# Side-chain changes in a minibinder against Lactovum miscens acylphosphatase

The starting design was a minibinder of 69 residues, arranged in four helices against acylphosphatase from Lactovum miscens. All structures and binding outcomes described here were computed rather than measured.

Target sequence: MGTLYQFLRFFKKNSHLKLILDGHLEKTTKSNEDSSSTIFQEHQGGLTMSKVKIVITGKVQGVGFRYNTLMIAKNLGVYGRVWNNPDGTVSIQAQSDDQTLFNFQKRIREGNHWIRVNYLDVEPDNFEDFHDFKIIN

Starting binder sequence: MTQKEMKVLFLSFLPQLTDEGMEEFRRILKEDIPPGDAREAMLSLAPYFEAPKMRRKFEELIERVAAQQ

Here is the predicted structure of the unmutated complex.
């Protein structure tokens, strides 16, 4: 029928995305990706990675947000860059598989005692591959 | 807009729903929503974004995807 309906059916049928929606994110993401999904993807050829630009609005400069982002990225295996913008927002270029990218965004949104994230503005991006994660400024 | 781009964009909104919004999304996925109702079902999630800018951007995404074809 319509494109939106076909997209909803994709979510219903995709078991990995359904597990995300059922609240098993932390256990499923870590254990399944380490053991079976990496091996399977290598045998099937090309690994599907998503690349995004994220702009974060909130109390996010001068409060350790970039360091917090670096630690989250290293813990989850996200490649990319993070930097402060002149307007008080923070930008991230992030590269990972979709489950990791979802978890990354969720952790970033949570903030902490000093960091308040109001929202994330995310767009697909097409930068050249990163192989680490760094703070630029 | 490609299916890959739609997936990336939509997955960027889900972490920003309230807990109640995520539960409502789970209910939408579990029910047999008629194809003609998909747009309104998805738009019913908009109030579950706390930031008004994100509500507007989400609504724009749903309208854009619904208008494809």
């Amino acid at each position: 029928m319509g494109t939106l309906y076909q997209f909803l059916r994709f979510f219903k049928k995709n078991s990995h995305l359904k597990l995300i929606l059922d609240g098993h994110l932390e256990k499923t993401t870590k254990s399944n990706e380490d053991s079976s999904s990496t091996i399977f993807q290598e045998h099937q050829g090309g690994l599907t990675m998503s690349k995004v630009k994220i702009v974060i609005t909130g109390k996010v400069q001068g409060v350790g947000f970039r360091y917090n982002t670096l630690m989250i990225a290293k813990n989850l295996g996200v490649y990319g860059r993070v930097w402060n913008n002149p307007d008080g927002t923070v930008s991230i270029q992030a590269q990972s598989d979709d489950q990791t990218l979802f978890n990354f965004q969720k952790r970033i949104r949570e903030g902490n005692h000093w960091i308040r994230v109001n929202y994330l503005d995310v767009e697909p991006d097409n930068f050249e591959d990163f192989h680490d994660f760094k703070i630029i400024n | 807009m490609t299916q890959k781009e739609m997936k990336v964009l939509f997955l960027s909104f889900l972490p920003q729903l309230t807990d109640e919004g995520m539960e409502e999304f789970r209910r939408i996925l579990k029910e047999d929503i008629p194809p003609g109702d998909a747009r309104e079902a998805m738009l019913s999630l908009a109030p579950y974004f706390e930031a008004p800018k994100m509500r507007r951007k989400f609504e724009e995404l749903i309208e854009r995807v619904a208008a494809q074809q």

The binder's first helix lay across the target's Phe7, Phe10, Phe11 and Phe102 and reached the strand running from Asn118 to Pro124. Its second and third helices met the target's N-terminal helical region, including Leu4, Tyr5, Leu8 and Leu21. Its fourth helix touched both areas, with binder Lys53 and Lys57 forming salt bridges to Asp121 on the target strand.

## 1. A38S

The change A38S, in the third helix, was predicted to impair binding. Serine rested against target Leu4 and Tyr5 as alanine had, while binder Leu29 lost contact with target Phe11 and binder Ile62 with target Leu4. Other contacts formed along the first helix, so the cause was unclear. The starting design was retained.

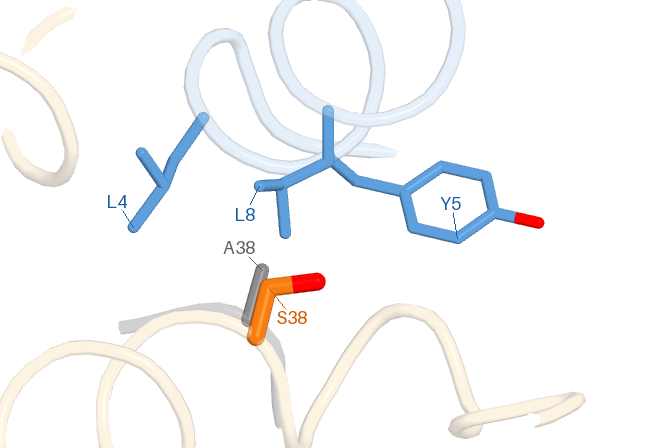
A38S beside target Leu4, Tyr5 and Leu8, with the old side chain in gray, the new one in orange and the target residues in blue. Throughout, dashed lines are the polar contacts of just the one model drawn; the discussion ignores those that don't recur across predictions.

## 2. K4R/M54I

With K4R/M54I, predicted affinity stayed about the same, and the pair was not kept. In the first helix, Lys4 had only grazed target Met49, whereas arginine lay against Thr48. In the fourth, isoleucine preserved methionine's contact with target Tyr119, suggesting that either hydrophobic side chain could cover this ring.

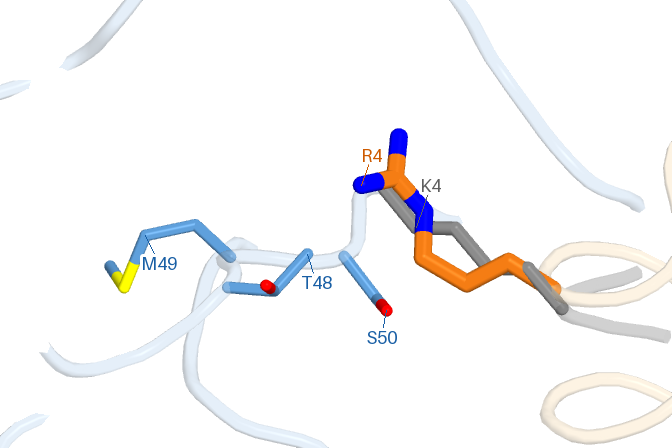
K4R with target Thr48, Met49 and Ser50.

## 3. L11Q/S12D

The variant L11Q/S12D came out far behind in the prediction and was discarded. In the first helix, Leu11 had touched target Phe11, Leu17 and Asp98, and Ser12 had touched target Val122. The variant could not be placed reliably on the target. Burying a carboxylate beside valine may have been costly, but the effects of the two changes could not be separated.

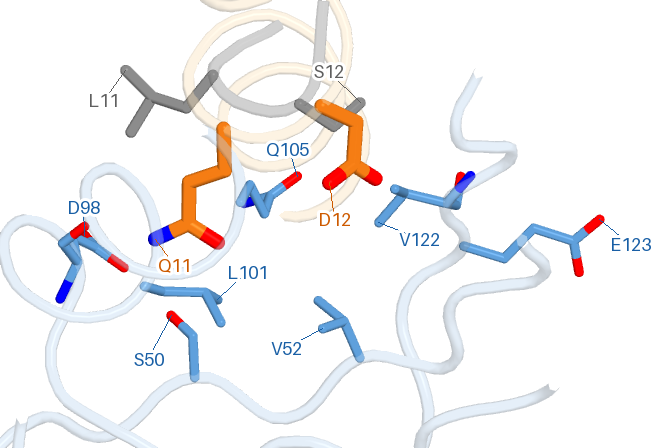
L11Q/S12D laid onto the earlier design's pose, near target Asp98, Leu101, Val122 and Glu123.

## 4. A51Y

Predicted affinity increased with A51Y, in the loop before the fourth helix. Alanine had reached only target Tyr119; tyrosine kept that contact while also lying against Asn118 and hydrogen bonding to it. A large ring with a polar tip probably suited these adjoining aromatic and amide side chains. This variant became the best design so far.

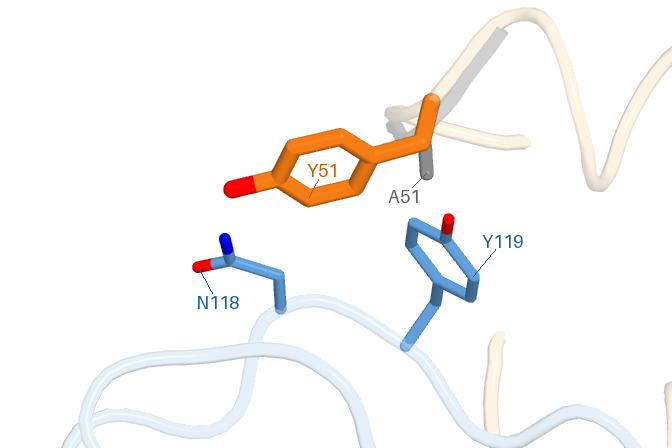
A51Y beside target Asn118 and Tyr119.

## 5. K4R/K7M

Adding K4R/K7M to the first helix made no appreciable difference to predicted binding. Methionine gave up the salt bridge from binder Lys7 to target Asp98 and settled among target Phe7, Phe10, Phe11 and Phe40. Binder Arg4 took over the bridge and hydrogen bonded to target Gln44 and Ser50. The added contacts brought no evident benefit, and neither change was kept.

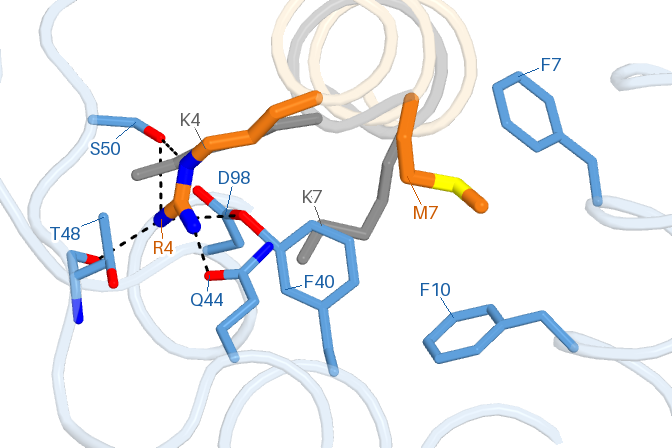
K4R/K7M among target Phe7, Phe10, Phe40, Gln44, Ser50 and Asp98.

## 6. R26A/Y51F

The pair R26A/Y51F was predicted to impair binding severely and was dropped. In the second helix, alanine could not reproduce the hydrogen bond from Arg26 to the backbone of target Leu21. Binder Phe51 still touched target Asn118, but lost the hydrogen bond to it and the contact with Tyr119. The binder also shifted, possibly because it had lost polar anchors at separate sites.

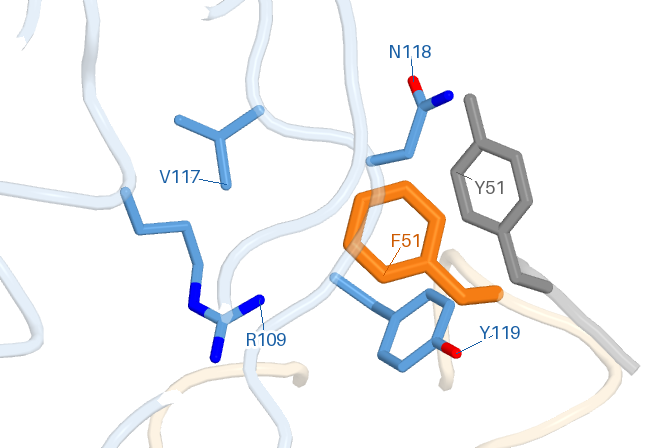
Y51F with target Arg109, Val117, Asn118 and Tyr119.

## 7. E5W

With E5W, in the first helix, predicted affinity decreased. Glu5 had rested on target Pro124, whereas tryptophan met target Thr3, Leu4 and Phe7 in an altered pose, and binder Leu9 also left Pro124. The bulky ring may have favored the hydrophobic helix at the expense of the strand. Glutamate was retained.

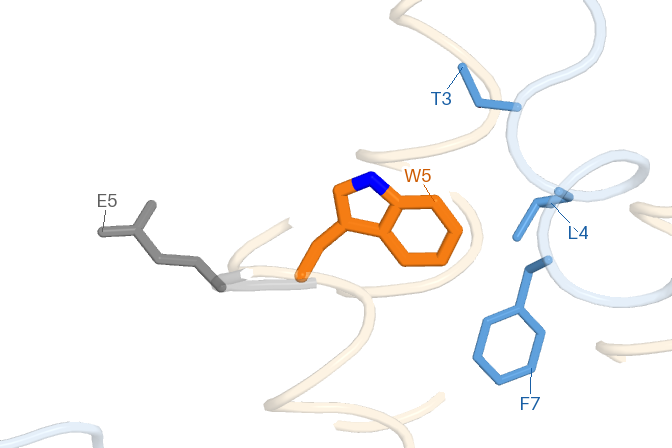
E5W near target Thr3, Leu4 and Phe7, with the old binder laid onto the new pose.

## 8. Q16W/M54L

The variant Q16W/M54L fell far behind in the prediction and was set aside. Tryptophan, in the first helix, remained against target Arg109 and Leu120 but lacked glutamine's hydrogen bond to the Leu120 backbone. Binder Leu54 still covered target Tyr119, although nearby Lys57 lost its packing against target Asp121. The missing backbone bond was a plausible cause, but a contribution from M54L could not be excluded.

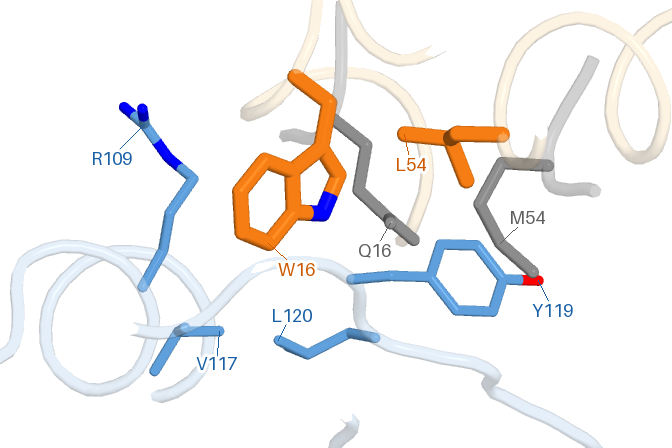
Q16W/M54L beside target Arg109, Val117, Tyr119 and Leu120.

## 9. V8R/L29I

Predicted affinity decreased sharply with V8R/L29I, and neither change was kept. Val8, in the first helix, had only brushed target Ser50 and Val52. Arginine bonded to Ser50 and paired with target Asp98, as did binder Lys4, while binder Lys7 lost that bridge. In the second helix, Ile29 still met target Phe11, but its backbone no longer bonded to Lys12. Either crowded positive charges or the lost bond could have been responsible.

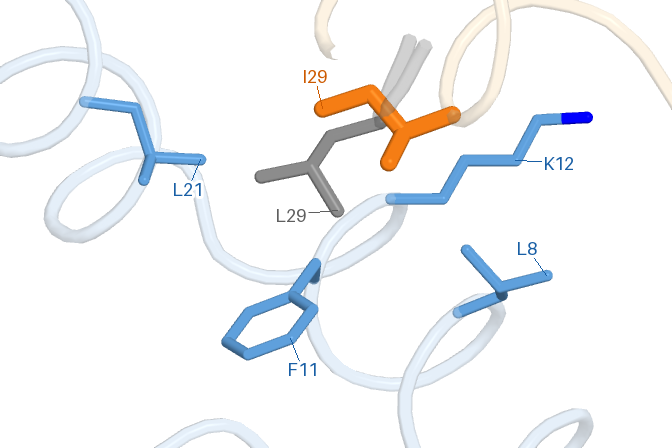
L29I among target Leu8, Phe11, Lys12 and Leu21.

## 10. V8L

The single change V8L came out about level with the best design so far in the prediction. The longer side chain made firmer contact with target Ser50, while the backbone of binder Pro15 lost its hydrogen bond to target Arg109. There appeared to be room for leucine, but the variant was not adopted.

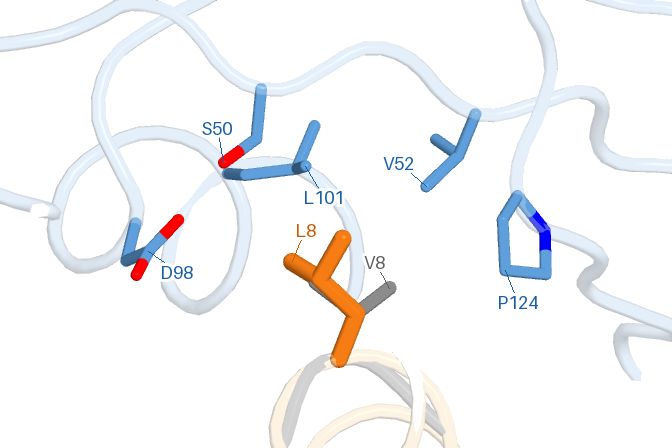
V8L with target Ser50, Val52, Asp98, Leu101 and Pro124.

## 11. L9D/M54I

Together, L9D/M54I were predicted to impair binding greatly, and both were discarded. Leu9, in the first helix, had lain against target Glu123 and Pro124, and binder Met54 against target Tyr119; the variant had no dependable placement. Since M54I had been tolerated in variant 2, the likelier cause was aspartate, which would replace hydrophobic packing with a negative charge beside a glutamate.

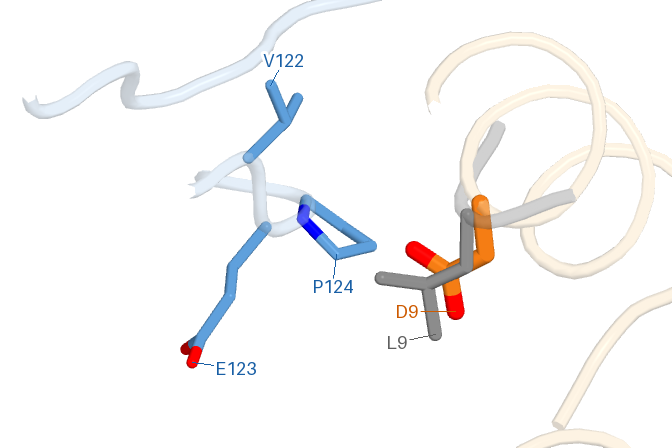
L9D near target Val122, Glu123 and Pro124.

## 12. L11Q/L61F

The variant L11Q/L61F came out ahead in the prediction. Glutamine kept leucine's contacts with target Phe11 and Leu17 and added a hydrogen bond to His16. Position 61, in the fourth helix, had no persistent target contact before or after, although an indirect effect was possible. Binder Met22 also reached target Ile20, and binder Lys57 bonded to the backbone of target Val122.

Both changes were carried forward, with their shares unresolved. The acceptance of glutamine here suggested that S12D had been the main liability in variant 3.

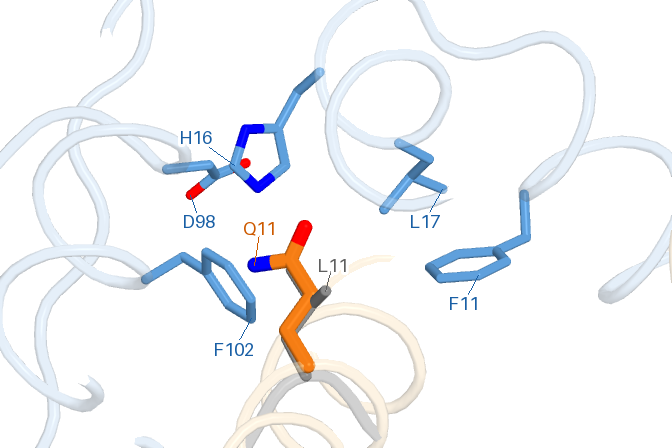
L11Q among target Phe11, His16, Leu17, Asp98 and Phe102.

## 13. A38S/M42L

Predicted affinity was essentially unchanged by A38S/M42L, both in the third helix. Ser38 still touched target Leu4 and Tyr5, and binder Leu42 covered target Leu4 and Leu8 as methionine had. Similar side-chain sizes probably preserved the fit against this hydrophobic face. The pair was not kept.

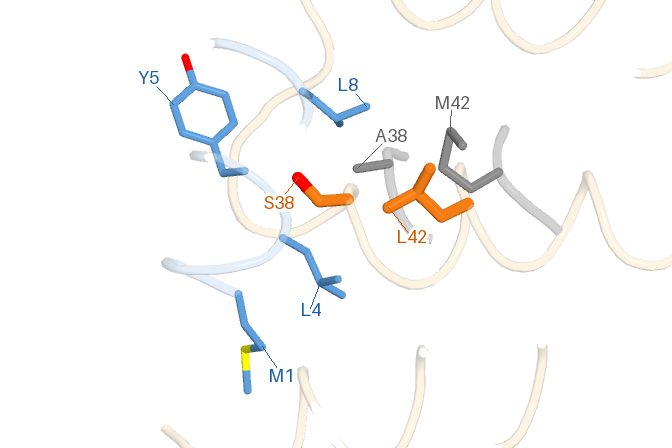
A38S/M42L against target Met1, Leu4, Tyr5 and Leu8.

## 14. Q11E/Y51A

A large decrease in predicted affinity followed Q11E/Y51A, which was rejected. Glutamate maintained the hydrogen bond to target His16 but brought a negative charge close to Asp98. Alanine at binder position 51 gave up the interactions with target Asn118, reversing the gain of variant 4. Charge repulsion may have compounded that loss.

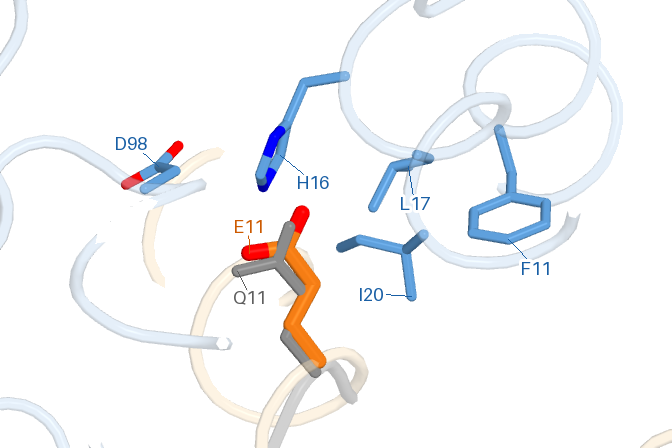
Q11E with target Phe11, His16, Leu17, Ile20 and Asp98.

## 15. D19Y/R26H

The second-helix changes D19Y/R26H came out far behind in the prediction and were not retained. Tyrosine reached target Leu25 from a position that had made no lasting contact, and histidine exchanged arginine's contact with target Leu21 for Asp22 and Leu25. The binder moved, separating its Glu5 from target Pro124 and its Leu9 from target Glu123. The new contacts apparently came at the cost of the first helix's seating.

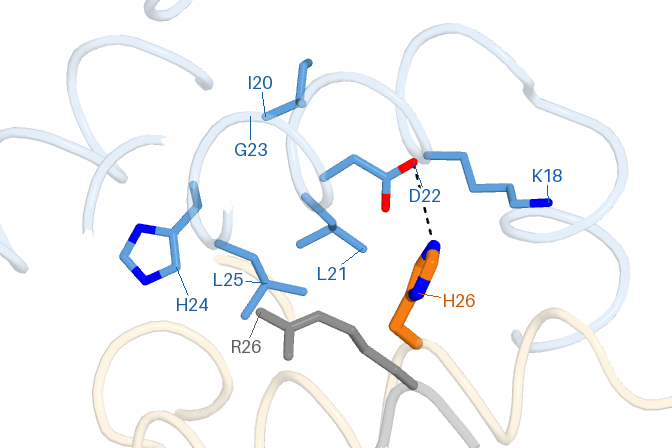
R26H beside target Leu21, Asp22 and Leu25.

## 16. K57S

On its own, K57S was predicted to impair binding strongly. From the fourth helix, Lys57 had formed salt bridges with target Asp121 and Glu123 and a hydrogen bond to the Val122 backbone. Serine scarcely reached Asp121. This acidic stretch of strand therefore seemed to need lysine's length and positive charge, and lysine was kept.

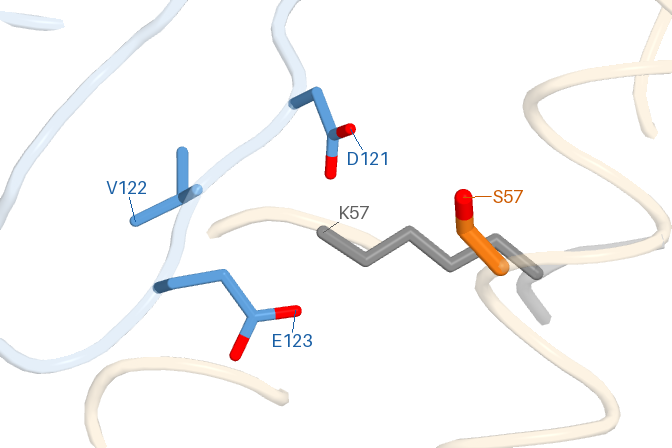
K57S opposite target Asp121, Val122 and Glu123.

## 17. A38S

Applied alone to the best design so far, A38S left predicted binding about the same and was not adopted. Serine again preserved the contacts with target Leu4 and Tyr5. The same change had been unfavorable in the starting design, a difference that these contacts did not explain.

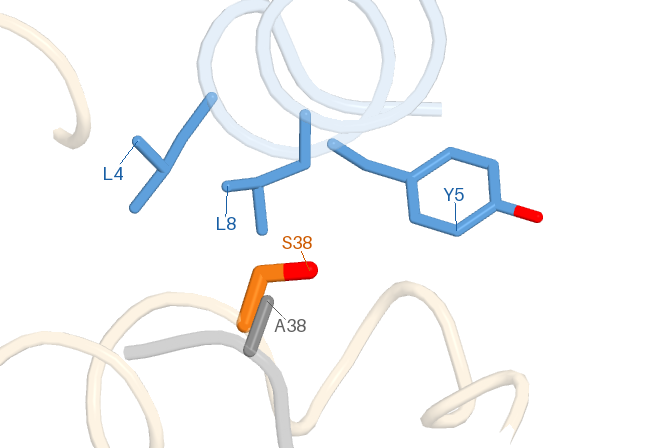
A38S with target Leu4, Tyr5 and Leu8.

## 18. K7R/M54I

The variant K7R/M54I finished roughly level in the prediction and was not carried forward. Arginine kept lysine's salt bridge with target Asp98 while moving from Phe7 to Phe10. Binder Ile54 stayed on target Tyr119 but no longer touched Asp121. Conserving charge at one site and hydrophobicity at the other probably limited the effect.

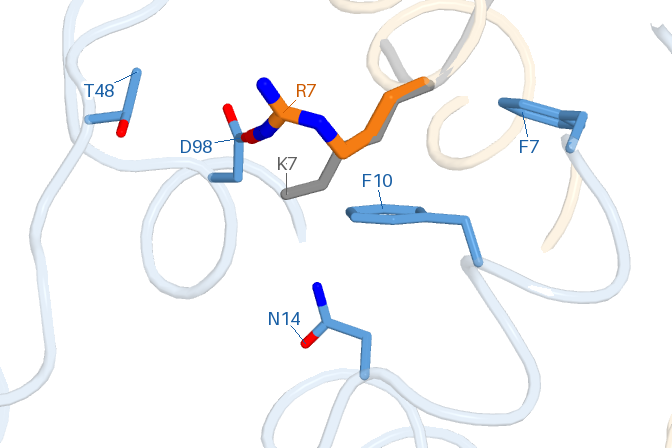
K7R near target Phe7, Phe10 and Asp98.

## 19. K7M/V8L

The adjacent changes K7M/V8L were predicted to improve binding, and both were kept. Methionine gave up the salt bridge to target Asp98 and lay against Phe7 and Phe10. Leucine packed against target Ser50, Val52 and Pro124, which valine had only skimmed. Target Asp98 now paired with binder Lys4 and made a backbone hydrogen bond with binder Gln11.

Neither V8L alone nor K7M with K4R had given a predicted gain, so the benefit may have depended on their combination or on the intervening L11Q/L61F.

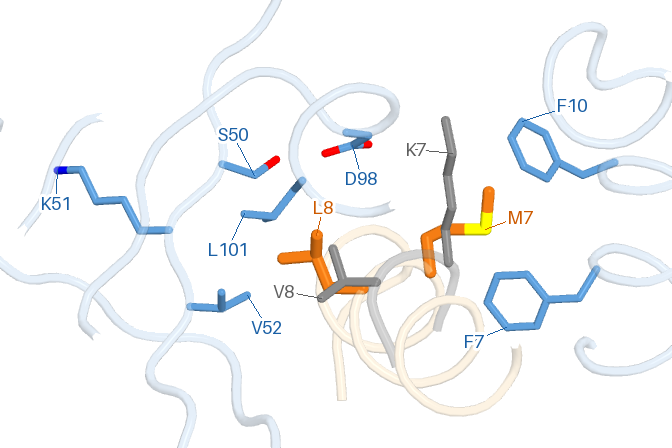
K7M/V8L among target Phe7, Phe10, Ser50, Val52 and Asp98.

## The final design and the preferences of the target

Variant 19 was the best design overall. It carried K7M/V8L/L11Q/A51Y/L61F and came out far ahead of the starting design in the prediction, with a confidently modelled interface.

Final binder sequence: MTQKEMMLLFQSFLPQLTDEGMEEFRRILKEDIPPGDAREAMLSLAPYFEYPKMRRKFEEFIERVAAQQ

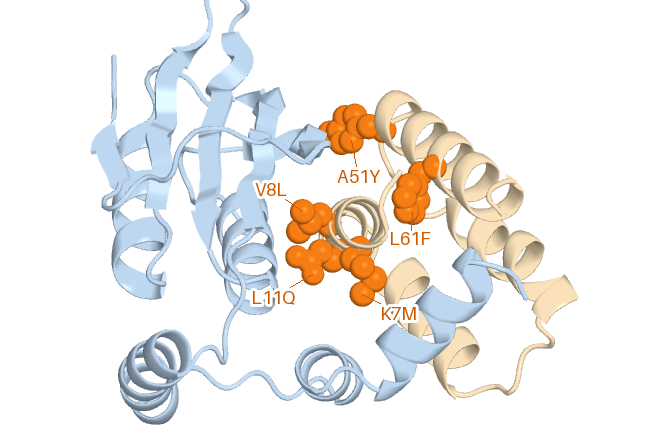
The whole final complex, with the target in pale blue, the binder in pale orange and the side chains that differ from the start as orange spheres.

The predictions favored a first helix with a largely hydrophobic face: Met7, Phe10 and Leu14 against the target's phenylalanines, and Leu8 and Leu9 around target Pro124. Polar side chains fitted where they had partners, with binder Lys4 and a neutral Gln11 at target Asp98, and binder Gln16 at the backbone of target Leu120. Binder Arg26 and Leu29 held the region around target Leu21, while a small residue at binder position 38 and a hydrophobic one at 42 covered target Leu4.

The clearest evidence from single changes lay along the target strand. There the predictions favored tyrosine at binder position 51, against target Asn118 and Tyr119, and a long, positive side chain at binder position 57, between target Asp121 and Glu123. Binder position 54 accepted methionine or isoleucine.

The predictions disfavored shortening binder Lys57 and, on the less direct evidence of paired changes, placing acidic residues at binder positions 9, 11 or 12 or arginine at 8. Variants that replaced binder Gln16 or Arg26, or introduced large rings at positions 5 or 19, also fell behind. Overall, they favored added contacts that left the binder's pose and its hydrogen bonds to the target strand in place.